# Shaping a minibinder against a YqcC-like protein

The target is a YqcC-like domain-containing protein from Chromatiales, and the sequence used here may be a single domain of it.

Target sequence: MPEDYQELSRHLQRLEEELLAVGWWSDTPPDDHAMASTAPFCHDRMDFHQWLQWVLIPGFERLIEQQSALPKECAIAPMAEMAWREEDPVRVRNLVRILRDIDRQVSDP

The binder is a helical miniprotein of 92 residues.

Starting binder: SFEKARELFREILRANSPEELEKASKKFGISYGDGIMLLLFMFQVRKNPSLANFPRLKHFLARVMAKLGYGKEDLKELIDTMEEVLDEIDSQ

A model of the two together, with the target as the first chain:
């Protein structure tokens, strides 16, 4: 198994744990329709942390499961910095650091 | 013309599942991973238009759209096209 996928899986677990720690993980279990079929992606109603939980993490887990090519350039951390610019810096600091780790690892194959 | 870009942006935004996003991405010669990132970029540019000016995100967009035959000189119009599609979807 490629070491890159194992490292990415570890970062995704860290991301989930930190989202939980700051109170940004939904207690409502995703049903099989939350991401797929009952509504379009509600991009103007979804916060950045919801995108991480419902799109990024499942999408990258699928990449790992299928051993698909990782994105050649990954820029999640800059988007997080902008999205969370008005948030308490203490709340988001660890999240941004984890996203920078993901960006670096995925972008440097 | 920017019609291929417009079609890609529409199909990425209309995907309702990881499977649909992967299918849409591959239809245009874009990897699934780049499709995930493009979708995230489009949604965040909607909320924070200044993100389209970040050099790292411009490089990402330029690289992805090169697969459809666009060059770096097309970036401004590609971003305009993206915003037009986002407005189109919201008005439906």

The site combines helical target residues, including W51, F60, L63, M79 and M82, with loop stretches around F41 and from P71 to A75. All structures and binding effects described here come from a prediction model, not from laboratory tests. Each variant is compared with the parent sequence, meaning the best design so far.

## 1. F43→Y

Predicted affinity holds steady. The binder's F43, in helix 3, rests against target H43 and W51. Tyrosine leaves W51, lies along target C42, H43, D44 and M46, and hydrogen bonds to the backbone of H43 and M46. The new bonds may only repay the lost aromatic packing, and phenylalanine stays.

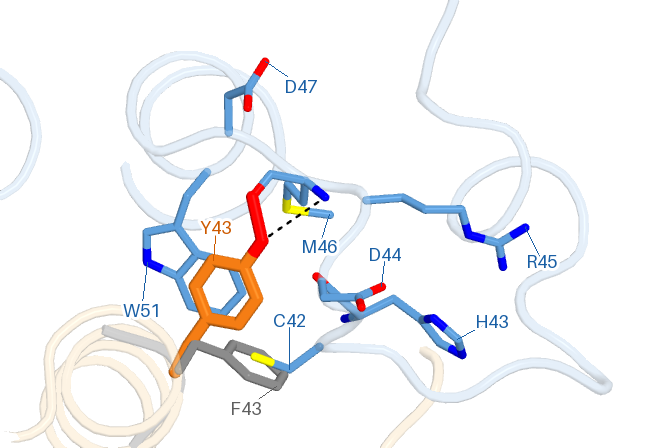
F43→Y beside target H43, M46 and W51, with the old side chain gray, the new one orange and target residues blue. Only one of the repeated predictions is pictured each time, with dashes for its possible hydrogen bonds; the text counts only contacts that most of the models share.

## 2. Y32→R

This change is predicted to be harmful. The binder's Y32, early in helix 3, covers target G59, R62 and L63. Arginine keeps only L63 and finds a hydrogen bond to target S68. A flat ring probably suits this surface better than a flexible positive charge near target R62.

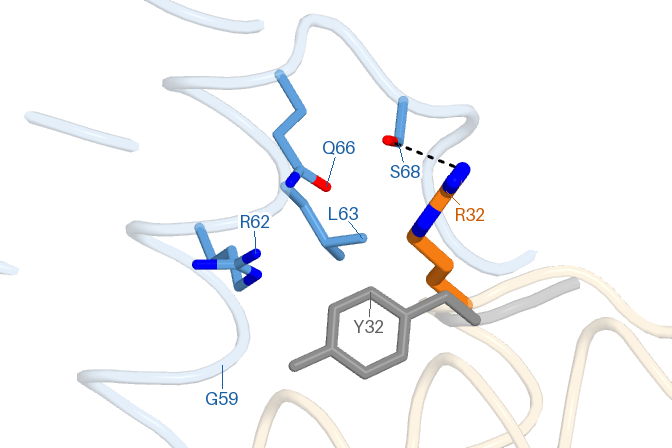
Y32→R near target G59, R62, L63 and S68.

## 3. M37→L

Predicted affinity rises, and L37 enters the parent sequence. In helix 3, leucine meets the same target residues as methionine: P71, C74 and I76. Its branched, less flexible side chain may fit this hydrophobic patch more snugly. Elsewhere, binder R63 gains a hydrogen bond to the backbone of target E73, while binder F54 and F60 lose packing contacts.

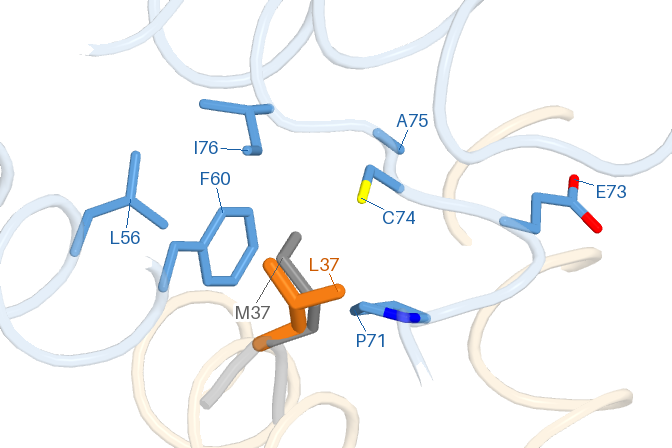
M37→L among target P71, C74 and I76.

## 4. L13→Y/E19→D/L57→F

Predicted affinity falls sharply. Binder Y13, in helix 1, gains packing and a hydrogen bond with target H43. In helix 2, D19 forms a salt bridge with target R62, which E19 only grazes in the parent sequence. In helix 5, however, F57 loses the hold leucine has on target A75 and M79, and binder N48 and R63 also lose contacts. The bulky ring is a plausible culprit, but no change is tested alone.

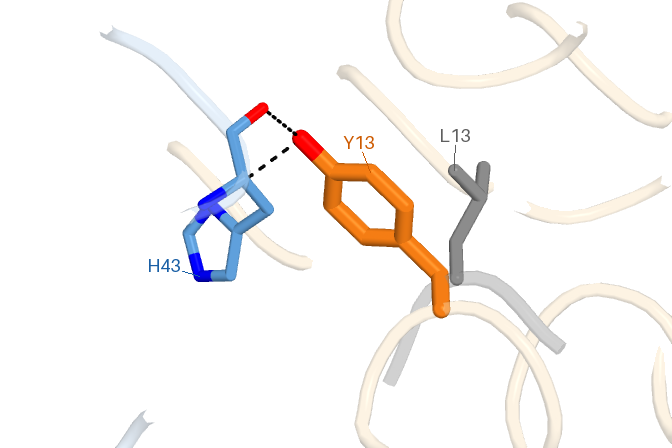
L13→Y next to target H43.

## 5. N16→I

Isoleucine here is predicted to be harmful. The binder's loop residue N16 touches target T38, whereas I16 moves to P40, and binder I36 loses target W51. A branched hydrophobic residue may sit awkwardly in this loop, though the contacts don't settle the cause.

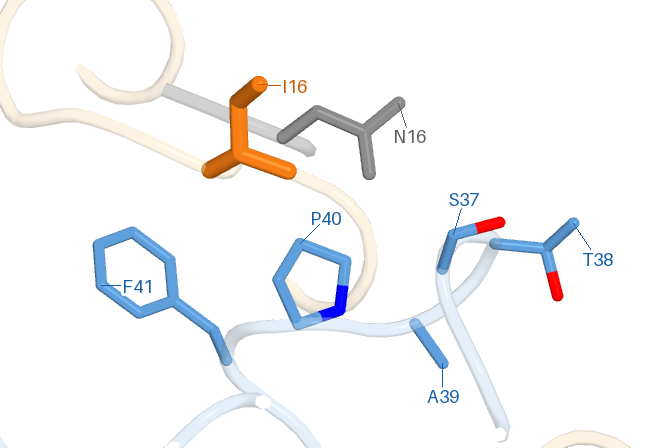
N16→I beside target T38 and P40.

## 6. L40→G

Removing this side chain is predicted to be harmless. The binder's L40, in helix 3, packs against target F48, W51 and M79, while glycine only skims the last two. Binder I36 gains target L56 and binder K47 pairs with target D47, which may offset the loss. With no net gain, leucine stays.

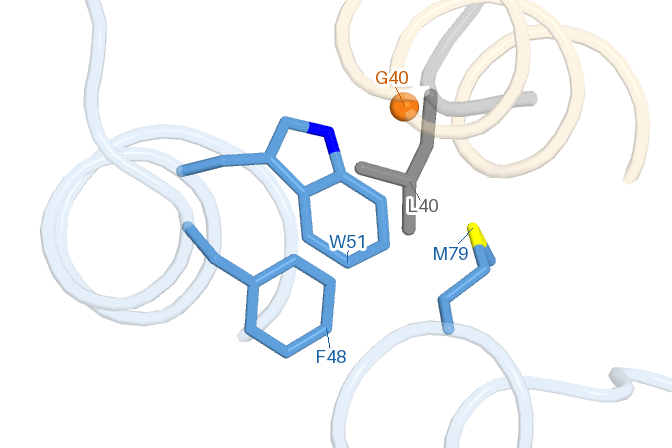
L40→G facing target F48, W51 and M79.

## 7. L57→I

Predicted affinity is essentially unchanged, so the parent sequence stands. The binder's L57 touches target A75 and M79, and isoleucine keeps just M79. An aliphatic side chain of the same size seems adequate here.

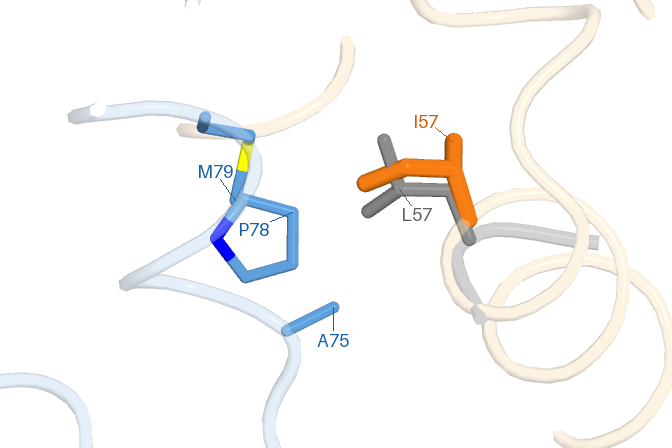
L57→I near target A75, P78 and M79.

## 8. I36→S

Predicted affinity falls steeply. The binder's I36, in helix 3, nestles against target W51, G59 and F60. With serine, the model cannot place the binder with confidence. Target G59 has no side chain, and isoleucine probably fills the resulting hollow in a way that small, polar serine cannot.

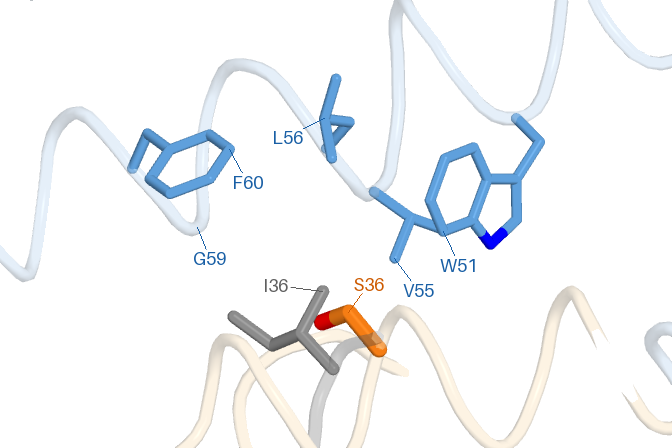
I36→S facing target W51, G59 and F60.

## 9. N16→S/F43→L/Q44→E

Together, these changes are predicted to be harmful. Binder S16 leaves target T38 and brushes F41. L43 makes only faint contact with target H43 and W51, where phenylalanine packs against F41 and H43. E44 keeps glutamine's neighbors, target F48 and M79, but brings a charge to that hydrophobic surface. Either the lost ring or the added charge could be responsible.

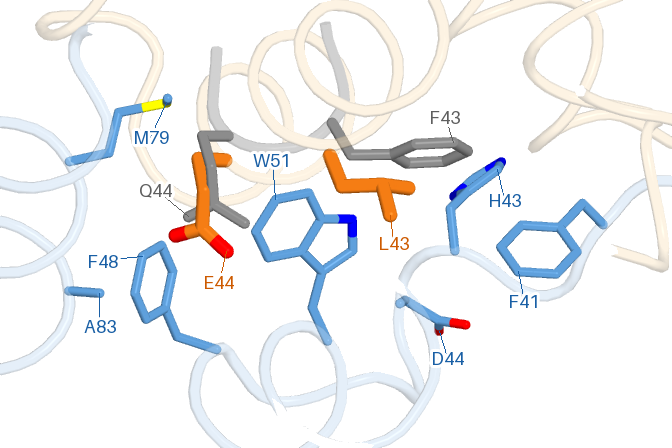
F43→L/Q44→E near target F41, H43, F48, W51 and M79.

## 10. N16→Y/I36→A/L39→R

Predicted affinity falls a long way, and no reliable arrangement of the complex emerges. In the parent sequence, binder N16 touches target T38, I36 meets W51, G59 and F60, and L39 lies on F41. Shrinking I36 echoes the serine result, but a bulky loop residue and a charge in place of L39 may also contribute.

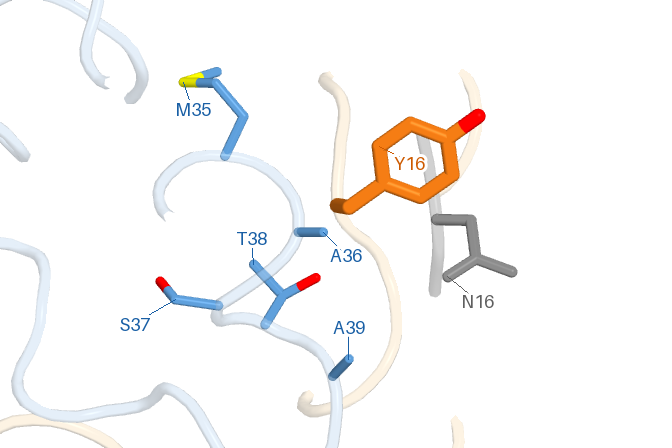
N16→Y near target S37, T38 and A39.

## 11. G33→Y/L37→T/L39→Y

This set of helix 3 changes is predicted to be very harmful, and the binder's placement is again uncertain. Binder G33 lies close to target L63 and P71, where tyrosine may not fit. Threonine offers less hydrophobic surface than L37 to target P71, C74 and I76, and Y39 enlarges the side chain facing target F41. Their effects cannot be separated.

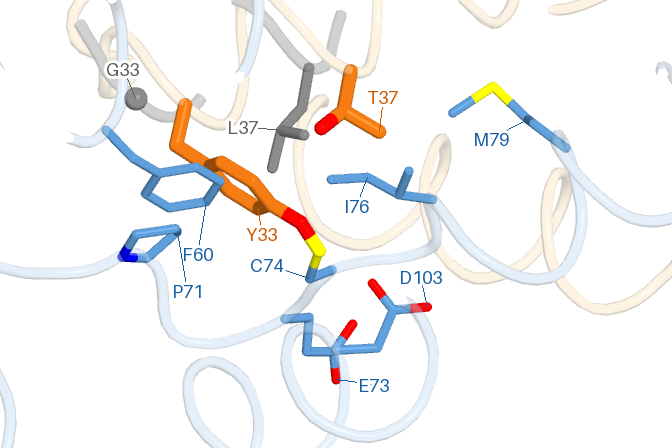
G33→Y/L37→T near target F60, P71, C74 and I76.

## 12. N16→M

Predicted affinity falls. Methionine trades target T38 for A39 and P40, and binder A15 gains a backbone hydrogen bond with target F41, while binder R56 loses target P78. As with isoleucine, a larger hydrophobic residue reaches P40 without benefit, which suggests that this loop position does not reward such packing.

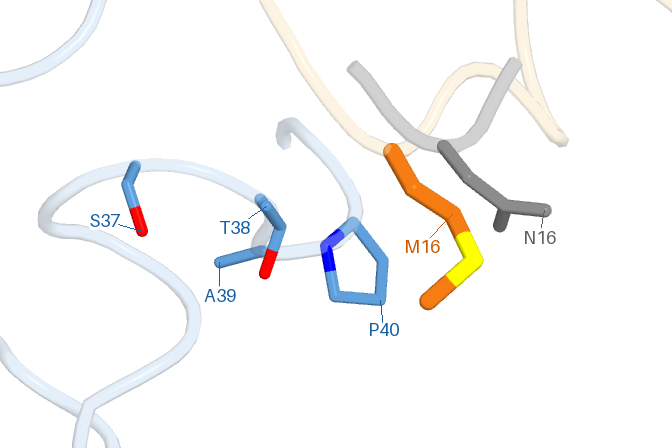
N16→M beside target T38, A39 and P40.

## 13. F60→H

Histidine brings a large fall in predicted affinity. The binder's F60, in helix 5, hardly reaches target E73, whereas H60 packs against it and hydrogen bonds to its backbone. However, binder R63 loses its own bond to that backbone, and binder N48 loses one to target R85. These swaps hardly explain so large a drop. Phenylalanine may help support the binder's own fold.

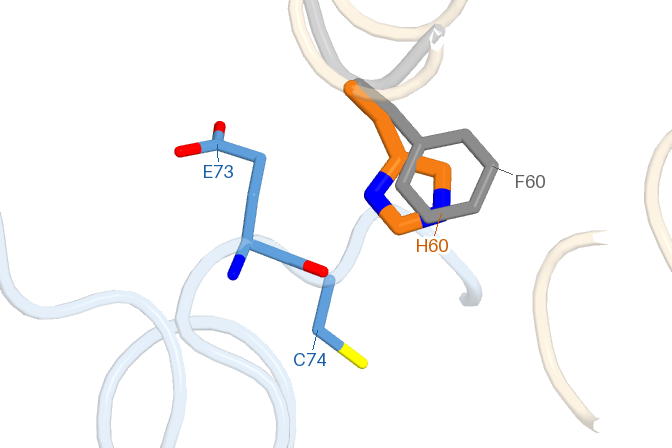
F60→H beside target E73 and C74.

## 14. N16→S/N48→Y/F54→H

The combination is predicted to be helpful, and all three loop changes join the parent sequence. Binder N48 touches target M82 and hydrogen bonds to R85, while tyrosine gives up that bond and spreads over M82, A83 and R85. Binder H54 rests on target P78, where phenylalanine touches M82, and S16 exchanges target T38 for a light touch on F41. The broad tyrosine contact is an appealing explanation, but the credit belongs to the set.

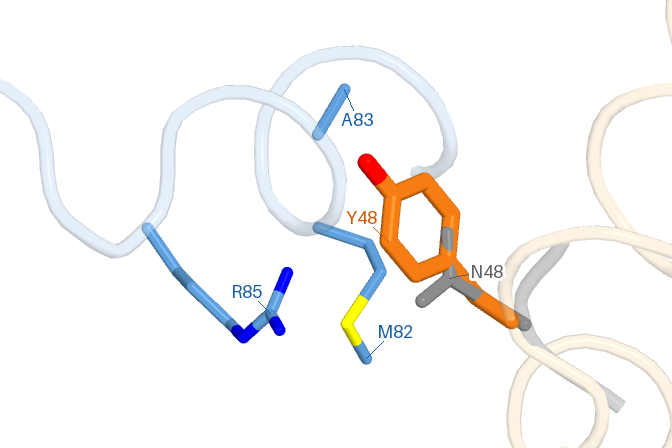
N48→Y against target M82, A83 and R85.

## 15. R56→I

The change is predicted to be harmless, but brings no gain and is not kept. The binder's R56, in helix 5, packs against target P78 and forms a salt bridge with D103. Isoleucine preserves only the packing, so the bridge appears dispensable.

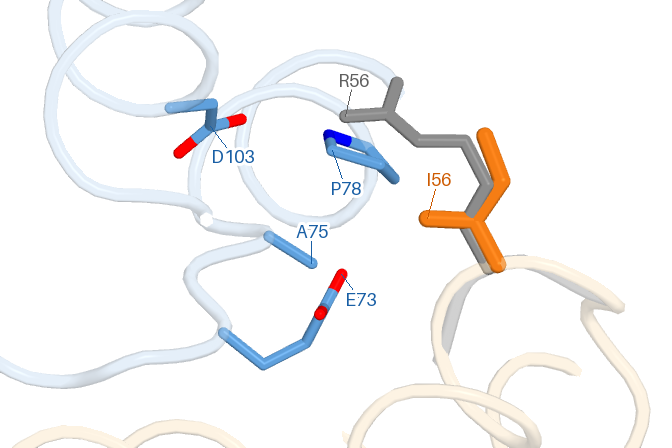
R56→I near target P78 and D103.

## 16. L40→G

On the updated parent sequence, predicted affinity rises, and G40 is kept. Leucine's packing against target W51 and M79 dwindles to a slight touch. Meanwhile, binder I36 gains target V55 and L56 and binder F43 gains M46, although binder Y32 and L51 each lose a contact. Removing bulk may let helix 3 settle more favorably. Since the same change is neutral in variant 6, its value seems to depend on the changes from variant 14.

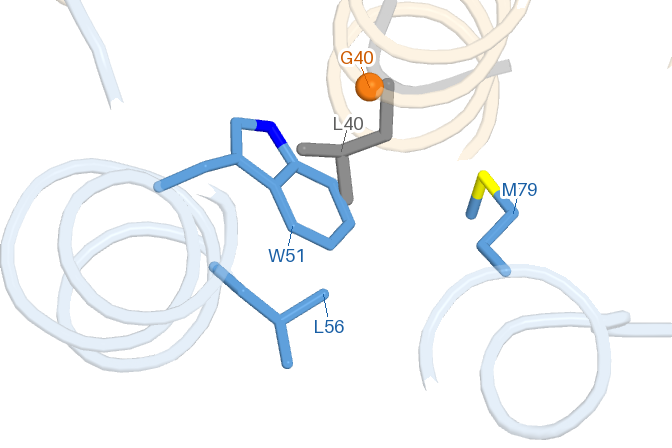
L40→G facing target W51, L56 and M79.

## 17. S31→L

Predicted affinity stays level. The binder's loop residue S31 has no stable partner on the target, while leucine reaches target A69. Binder R63 also swaps its backbone hydrogen bond with target E73 for a salt bridge. The extra contact at the rim seems to add little, and serine stays.

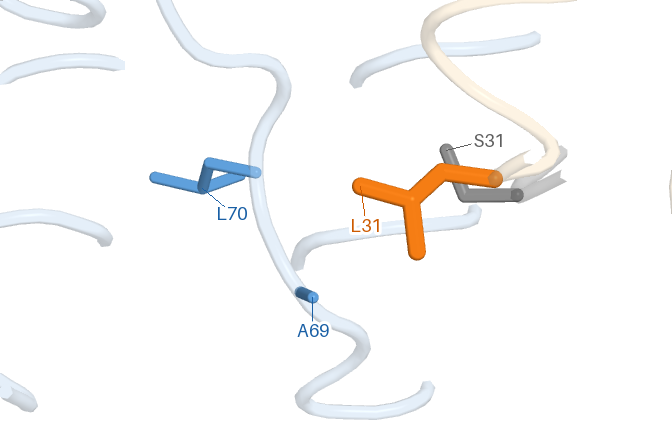
S31→L near target A69 and L70.

## What this target wants

The best design is variant 16, carrying N16→S/M37→L/L40→G/N48→Y/F54→H. Its predicted affinity is far above that of the starting binder, and its interface is modelled with confidence.

Final binder: SFEKARELFREILRASSPEELEKASKKFGISYGDGILLLGFMFQVRKYPSLANHPRLKHFLARVMAKLGYGKEDLKELIDTMEEVLDEIDSQ

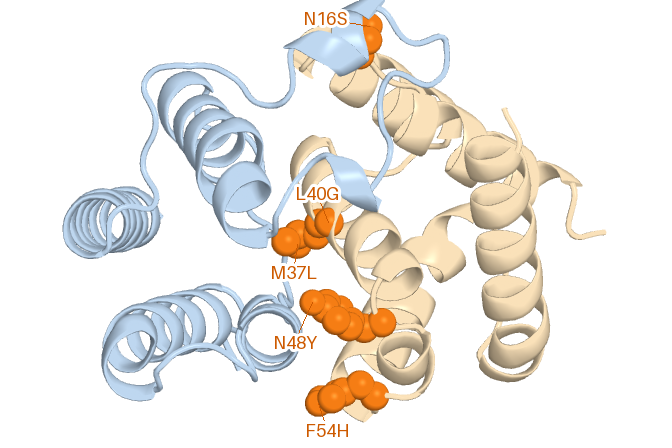
The final complex, with the target pale blue, the binder pale orange and side chains that differ from the start shown as orange spheres.

The predictions favor a hydrophobic face on binder helix 3: isoleucine at 36 against target V55, L56, G59 and F60, and leucine at 37 against target F60, P71, C74 and I76. Aromatic rings flank this pair, with binder Y32 on target L63 and phenylalanine or tyrosine at 43 by target H43. Binder position 40 needs no side chain, and in the final setting glycine is preferred to leucine.

Around target P78, M79 and M82, the predictions favor binder Y48 and H54, adopted together with S16, and accept leucine or isoleucine at 57. Binder E19 and E22 pair with target R62 and binder K47 with target D47, though these salt bridges are not tested in isolation.

The models argue against serine at binder position 36, arginine at 32, larger hydrophobic residues at 16 and histidine in place of the binder's F60. Across these variants, new hydrogen bonds alone are a poor guide to predicted affinity, and keeping the hydrophobic face well fitted appears to matter more.